The target is a DUF4325 domain-containing protein from Clostridia, possibly a single domain of it: MIILKNFGSHLTSRTLGKKVRLLILEKLNLSSPNSVILDFANVEMASHSFCDEAFGKLLKEVGLERFKRSIKFWNCSEEIESTIRFVLKERLMEEKELCATC

The starting binder is a 124-residue nanobody: QVQLQESGGGLVQAGGSLRLSCAASGRTSSINLVGWFRQAPGKEREFVATVIFLFDATVYADFVKGRFTLSRDNAKNMVYLQMNSLKPEDTAVYYCGAGSSFSVHRNPEYYNYWGQGTQVTVSS

A model of the two together, with the target as the first chain:
Amino acid sequence: MIILKNFGSHLTSRTLGKKVRLLILEKLNLSSPNSVILDFANVEMASHSFCDEAFGKLLKEVGLERFKRSIKFWNCSEEIESTIRFVLKERLMEEKELCATC
Amino acid sequence: QVQLQESGGGLVQAGGSLRLSCAASGRTSSINLVGWFRQAPGKEREFVATVIFLFDATVYADFVKGRFTLSRDNAKNMVYLQMNSLKPEDTAVYYCGAGSSFSVHRNPEYYNYWGQGTQVTVSS
């Protein structure tokens, strides 16, 4: 479990997003089957740049099926969830556009 | 525009089992969070279990301790709560709630649609 409030109530930097992504990857690589719980309790804000660096780039690295199986979101506010949906959708659209020539 | 209907409640002796069903109808394509709550007389609705369809996450309240199992049949738009080893303290009205969130929420305010409830009574 990763308690995101330990990084602050406002998650706004790409540096922090990268730190969270690397921590997720570390936990996913320790043993199988793994899932990582991301607890957003008491997190008031997560920026587009943080969410893209933490989750958008994670999706690109592990792929959609592993992402869905391995990542468990807890206690996201409606606004944080909307931001996460946006960054994940953008990364999926990039992948579909590249594959459209296949 | 989503309708939820619970069924499967009743009277059972302590140690017995019941299977609750939640049938969803209407505009169900936006539903991602489905959970079970319970309410005893004079108490607040209490979280029992929830499932997130998108991330295949299932979470139980601590008091469940492996006695209840949440499952689903997507083809029938059904969610089930198998309740085993029932205790008198499990006596309550059980409600099915649904919402669109992809994250786990134990707070009822994140569930936008509710059934009318089904009574579970466990006698000693």
């Amino acid at each position: 479990m990763i308690i995101l409030k330990n990084f602050g109530s406002h998650l706004t930097s790409r540096t922090l997003g990268k730190k969270v992504r690397l921590l997720i990857l570390e936990k996913l690589n320790l043993s199988s089957p793994n899932s990582v719980i991301l607890d957003f309790a008491n997190v008031e804000m997560a920026s587009h740049s943080f969410c893209d660096e933490a989750f958008g780039k994670l999706l690109k690295e592990v792929g959609l099926e592993r992402f869905k199986r391995s990542i468990k979101f807890w206690n996201c506010s409606e606004e944080i969830e909307s931001t996460i949906r946006f960054v994940l959708k953008e990364r999926l659209m990039e992948e579909k556009e590249l594959c459209a020539t296949c | 525009q989503v309708q939820l209907q619970e069924s499967g409640g009743g009277l059972v002796q302590a140690g017995g089992s019941l299977r609750l069903s939640c049938a969803a109808s209407g505009r169900t394509s936006s539903i991602n969070l489905v959970g079970w709550f319970r309410q005893a007389p004079g108490k607040e609705r209490e979280f029992v279990a929830t499932v997130i369809f998108l991330f295949d996450a299932t979470v139980y309240a601590d008091f469940v301790k492996g006695r209840f199992t949440l499952s689903r049949d997507n083809a029938k738009n059904m969610v089930y709560l198998q309740m085993n080893s029932l205790k008198p303290e499990d006596t309550a009205v059980y409600y099915c709630g649904a919402g669109s969130s992809f994250s786990v929420h134990r707070n009822p305010e994140y569930y936008n649609y509710w059934g009318q409830g089904t009574q579970v009574t466990v006698s000693s």

The site comprises target Phe67, Lys68, Glu81, Ile84 and Arg85 in helices, Ile71 through Trp74 in strand structure, and Asn75 and Cys76 in a loop. The nanobody reaches it with CDR2 and CDR3. Numbering runs sequentially along each chain rather than by an antibody scheme. All structures and outcomes here are computed predictions, and real binding may differ. Each mutant is compared with the parent sequence, the best design up to that point. Mutations always refer to the binder.

N32Y+F55L+V104I is far inferior by the score. In the parent, CDR2 Phe55 rests against target Phe67, Lys68 and Phe73, and its backbone hydrogen-bonds to Lys72. CDR3 Val104 lies on target Trp74 and pairs its backbone with Phe73 and Asn75, while CDR1 Asn32 has no lasting contact. The mutant cannot be placed reliably. Losing the ring at 55 or crowding 104 could each be responsible.

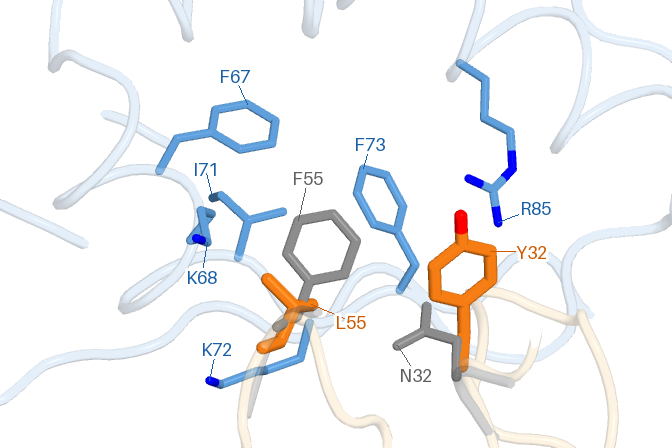
F55L and N32Y overlaid on the parent's pose near target Phe67, Lys68 and Phe73, with old side chains gray, new ones orange and target residues blue. Throughout, dashed lines are the polar contacts of just the one model drawn; the text goes by what most predictions agree on, which may be fewer bonds.

F55Y alone also scores far below the parent, and its position on the target becomes uncertain. Tyrosine keeps the ring and adds only a hydroxyl, which suggests that the patch around target Phe67 and Phe73 lacks either room or a partner for a polar tip.

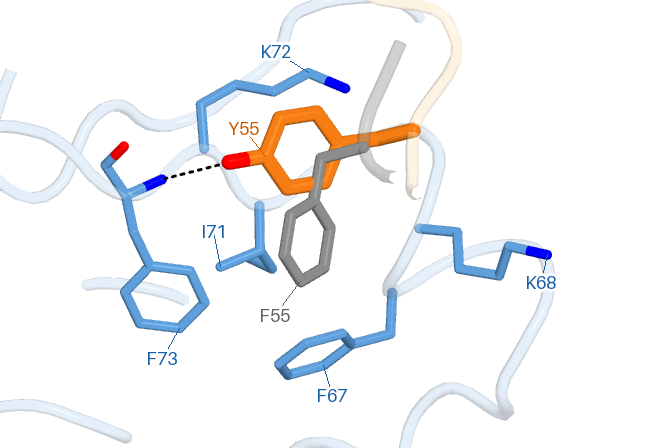
F55Y with target Phe67, Lys68, Ile71, Lys72 and Phe73.

With S101H+S103N+Y110R, all in CDR3, the result is far inferior. The parent's Ser101 hydrogen-bonds to target Glu81. Ser103 fits against target Phe73, Trp74 and Cys76 and bonds to the Cys76 backbone, which Tyr110 only approaches lightly. No dependable complex is predicted, perhaps because larger side chains cannot reproduce the serines' short-range bonds.

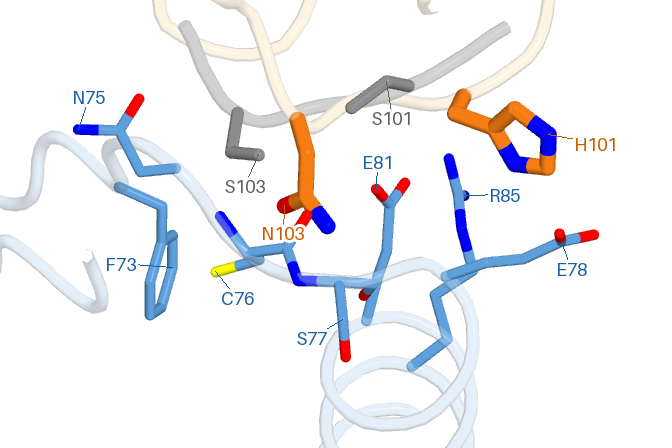
S103N and S101H overlaid on the parent's pose, with target Phe73, Cys76 and Glu81.

V59I+F102H+R106I falls far short of the parent by the score. Before mutation, CDR2 Val59 lies against target Trp74, and CDR3 Arg106 grazes it. CDR3 Phe102 sits among target Phe73, Glu81, Ile84 and Arg85, its backbone bonded to Glu81. The mutant has no reliable pose. A polar histidine in that partly hydrophobic pocket is a plausible cause, though not an isolated one.

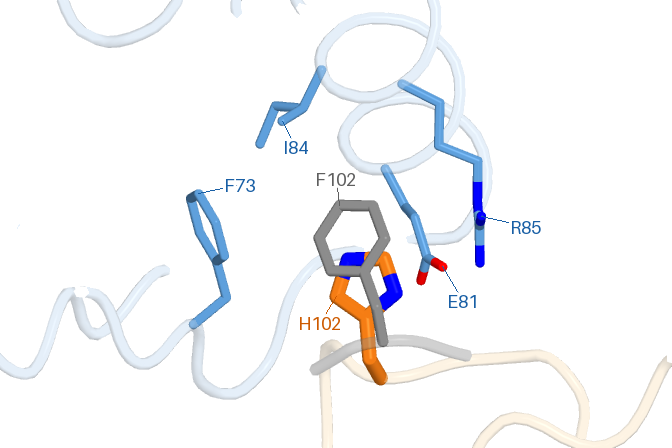
F102H overlaid on the parent's pose among target Phe73, Glu81, Ile84 and Arg85.

A57V is inferior by the score. Valine at this CDR2 position touches target Lys72 as alanine does, but binder Phe55 loses its backbone bond to Lys72, and binder His105 stops packing against target Cys76. The branched side chain may nudge the loop away from the strand.

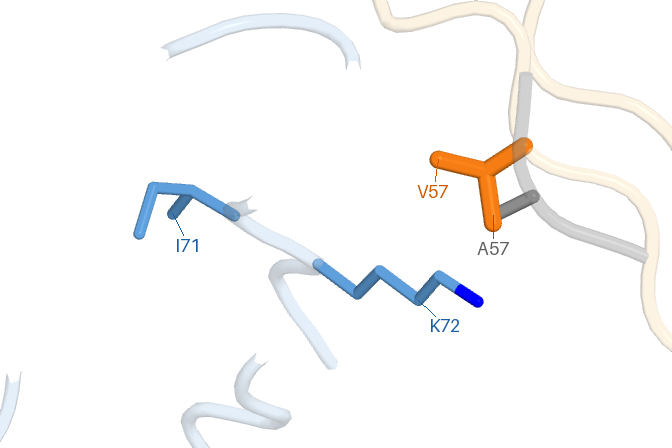
A57V beside target Ile71 and Lys72.

N112K scores as superior and becomes the parent sequence. Neither asparagine nor lysine at this CDR3 position touches the target consistently, so the contacts do not explain the gain.

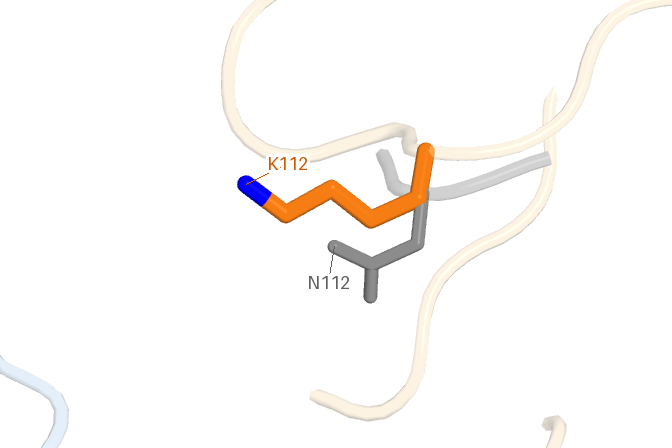
N112K, with no target residue near enough to draw.

Against this new parent, L54S+R106I+N107S is inferior. CDR2 Leu54 brushes target Lys68 and Arg85, whereas serine brushes only Lys68. Ile106 gives up the arginine's light touch on target Trp74, and position 107 has no steady contact with either side chain. These small losses at the rim may add up.

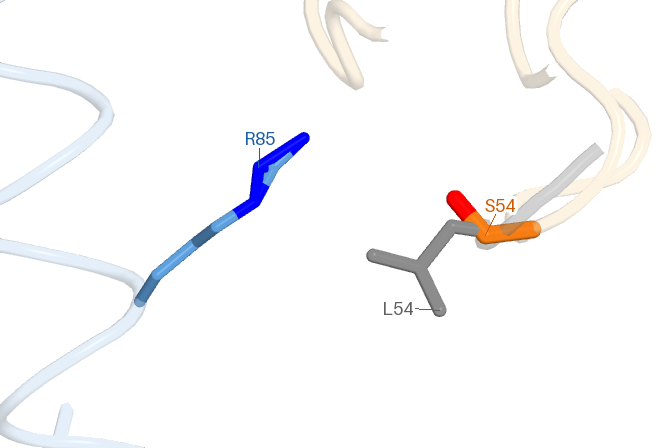
L54S near target Arg85.

F55D+S103R+V104Y ranks far below the parent, with no trustworthy placement. Aspartate replaces the ring lying on target Phe67 and Phe73 with a charge. Arginine and tyrosine add considerable bulk where Ser103 and Val104 run close along target Phe73 through Cys76. Any of the three could disrupt the fit.

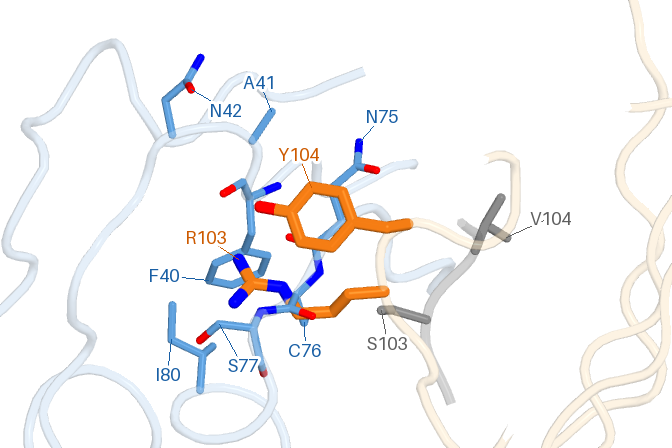
S103R and V104Y overlaid on the parent's pose, with target Phe40, Asn75, Cys76 and Ser77.

For F102N, the score is far inferior, and this single mutation leaves the pose unresolved. A short, polar amide probably cannot replace the ring's packing against target Phe73, Ile84 and the aliphatic parts of Glu81 and Arg85.

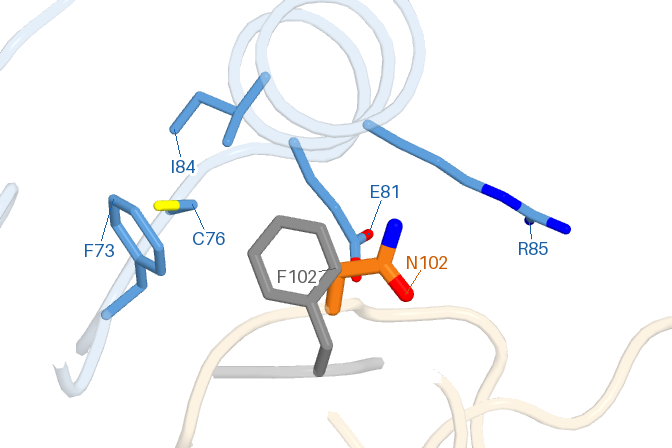
F102N with target Phe73, Glu81, Ile84 and Arg85.

A57V+S100V+R106K comes out inferior. CDR3 Ser100 only skims target Glu81 and Arg85 in this parent, while Val100 makes a backbone hydrogen bond to Arg85. Val57 keeps the contact with target Lys72, and Lys106 loses the faint one with Trp74. A57V is unfavorable alone and may account for the drop, leaving the value of the new bond unknown.

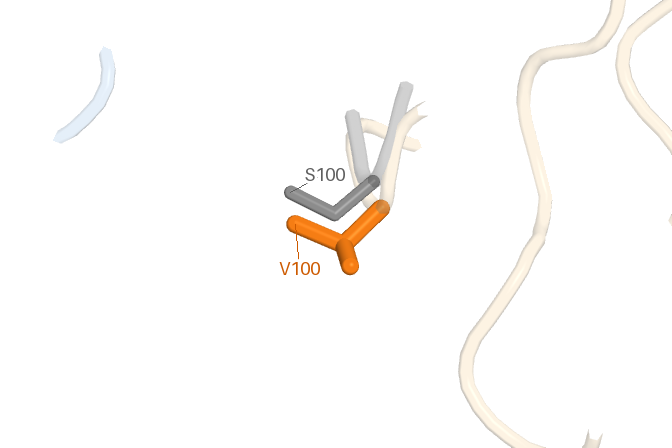
S100V, with no target residue close enough to be shown.

F55Q+F102R+S103W is far inferior by the score, and the mutant finds no convincing position. Both phenylalanines that pack on target Phe73 become flexible, polar residues, and a bulky indole replaces the serine hydroxyl bonded to target Cys76. Their separate effects cannot be told apart.

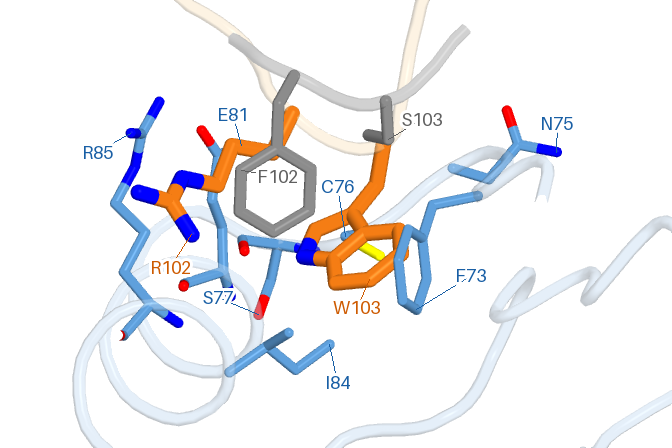
S103W and F102R overlaid on the parent's pose, with target Phe73, Cys76, Glu81, Ile84 and Arg85.

S103E by itself gives a far inferior score and no reliable complex. Serine fits closely against target Phe73, Trp74 and Cys76 and bonds to the Cys76 backbone. Glutamate is probably too long for that space, and its charge near target Glu81 may add a penalty.

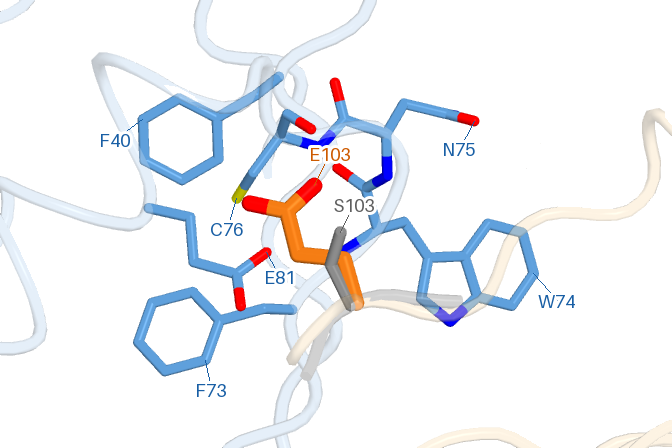
S103E overlaid on the parent's pose, with target Phe73, Trp74, Cys76 and Glu81.

R106P scores far below the parent. Arg106 has only a marginal contact with target Trp74, yet the pose becomes uncertain. Mutants with isoleucine or lysine here can still be placed, so the likely problem is proline's restriction of the backbone just after the CDR3 contact segment.

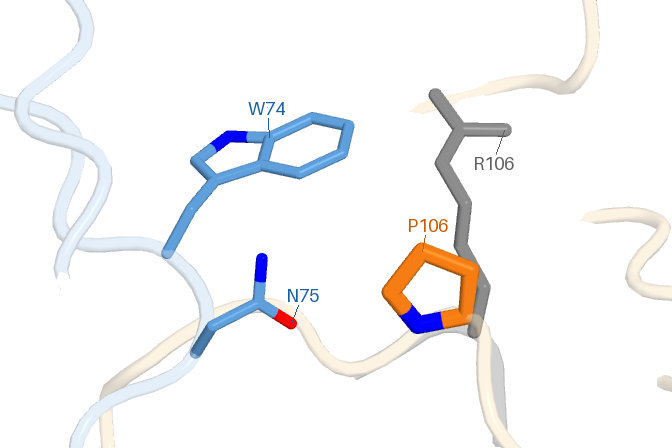
R106P beside target Trp74 and Asn75.

I52V+N107S+Y110N is far superior by the score and becomes the parent sequence. Position 52 in CDR2 and positions 107 and 110 in CDR3 have no steady target contact before or after. Smaller side chains might let the loops settle better, but the contacts offer no explanation, and no one mutation can be credited.

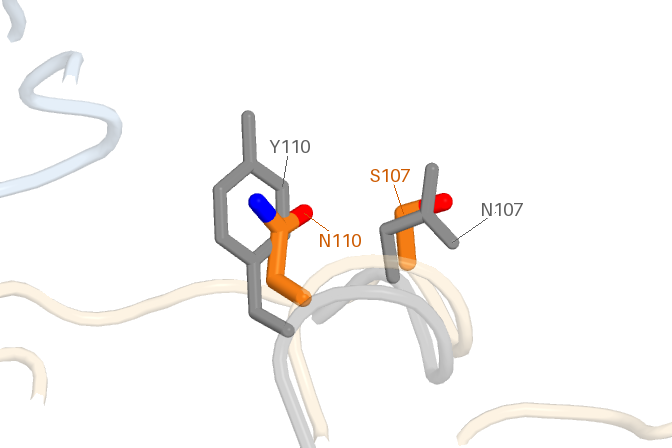
Y110N and N107S, with no target residue within drawing range.

On that background, F102Q is far inferior, and the pose is again unreliable. Glutamine reaches farther than asparagine but likewise lacks a broad nonpolar face to lay against target Phe73 and Ile84. Extra length apparently does not make an amide suitable here.

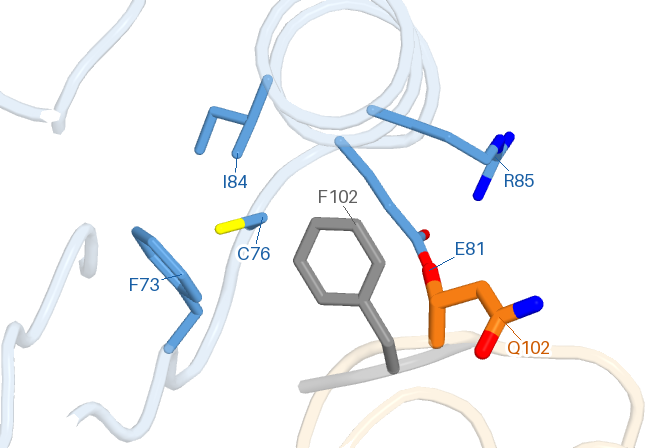
F102Q among target Phe73, Glu81, Ile84 and Arg85.

F102Q+S103Y+H105Y also ranks far below the parent, without a dependable placement. The tyrosines replace both side chains that bond to the target Cys76 backbone, and His105 also packs against target Asn75. Since F102Q alone has the same outcome, little can be learned about either tyrosine.

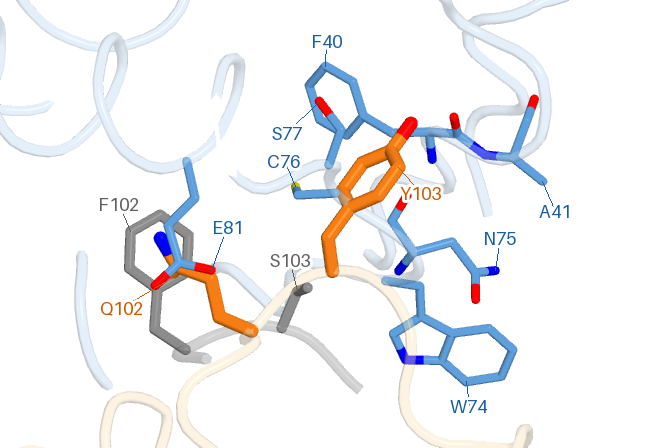
S103Y and F102Q overlaid on the parent's pose, with target Trp74, Asn75, Cys76 and Glu81.

With F102L+V104E+H105I, the score is far inferior and no clear pose emerges. Leucine keeps position 102 hydrophobic but removes the ring. Glutamate puts a charge where valine lies on target Trp74, and isoleucine cannot make the histidine's side-chain bond to target Cys76. Whether leucine alone would serve remains open.

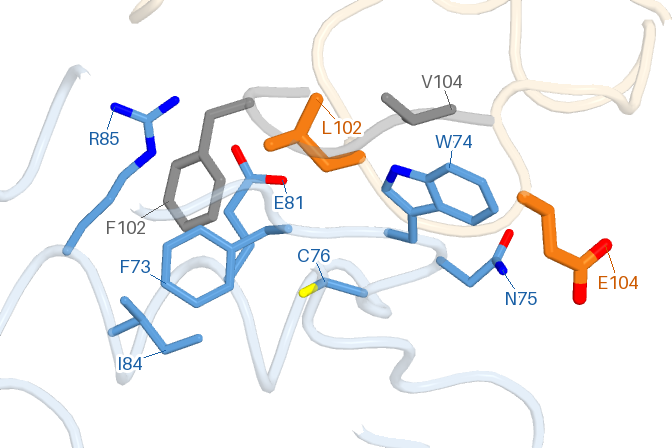
F102L and V104E overlaid on the parent's pose, with target Phe73, Trp74, Glu81 and Ile84.

The best design is I52V+N107S+Y110N+N112K, far superior to the starting nanobody by the score: QVQLQESGGGLVQAGGSLRLSCAASGRTSSINLVGWFRQAPGKEREFVATVVFLFDATVYADFVKGRFTLSRDNAKNMVYLQMNSLKPEDTAVYYCGAGSSFSVHRSPENYKYWGQGTQVTVSS

Its confidently predicted interface keeps nearly all the starting contacts. Binder Asp56 now makes a backbone hydrogen bond to target Lys72, and Arg106 packs against Trp74, while His105 retains its bond to Cys76 but no longer packs on it.

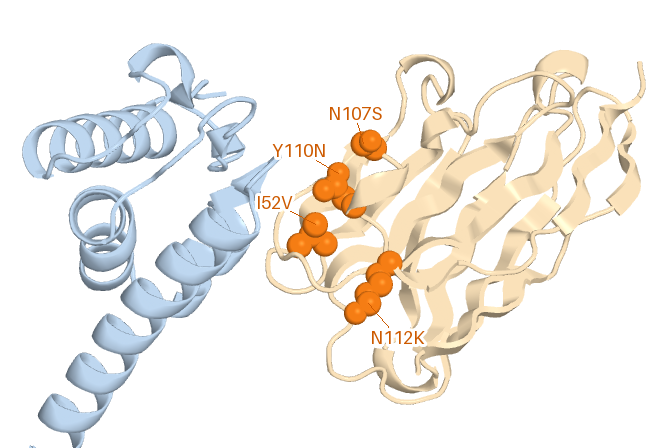
The whole final complex, with the target pale blue, the binder pale orange and the side chains that differ from the start as orange spheres.

For this target, the predictions favor phenylalanine at binder position 55, against target Phe67, Lys68 and Phe73, and at 102, among Phe73, Glu81, Ile84 and Arg85. They favor a compact alanine at 57 beside target Lys72 and a small hydrogen-bonding serine at 103 by the Cys76 backbone. Binder Val59 and Val104 supply nonpolar packing on target Trp74, with the Val104 backbone paired to Phe73 and Asn75, while Ser101 and His105 provide polar bonds to Glu81 and Cys76. The case for keeping these four is weaker, since none is mutated alone.

The predictions argue against polar replacements for either phenylalanine, even tyrosine at 55, and against branching at 57, a long acidic side chain at 103 and proline at 106. The modelled gains come from loop positions with no steady target contact, so the favored approach is to preserve the contact residues and vary those around them.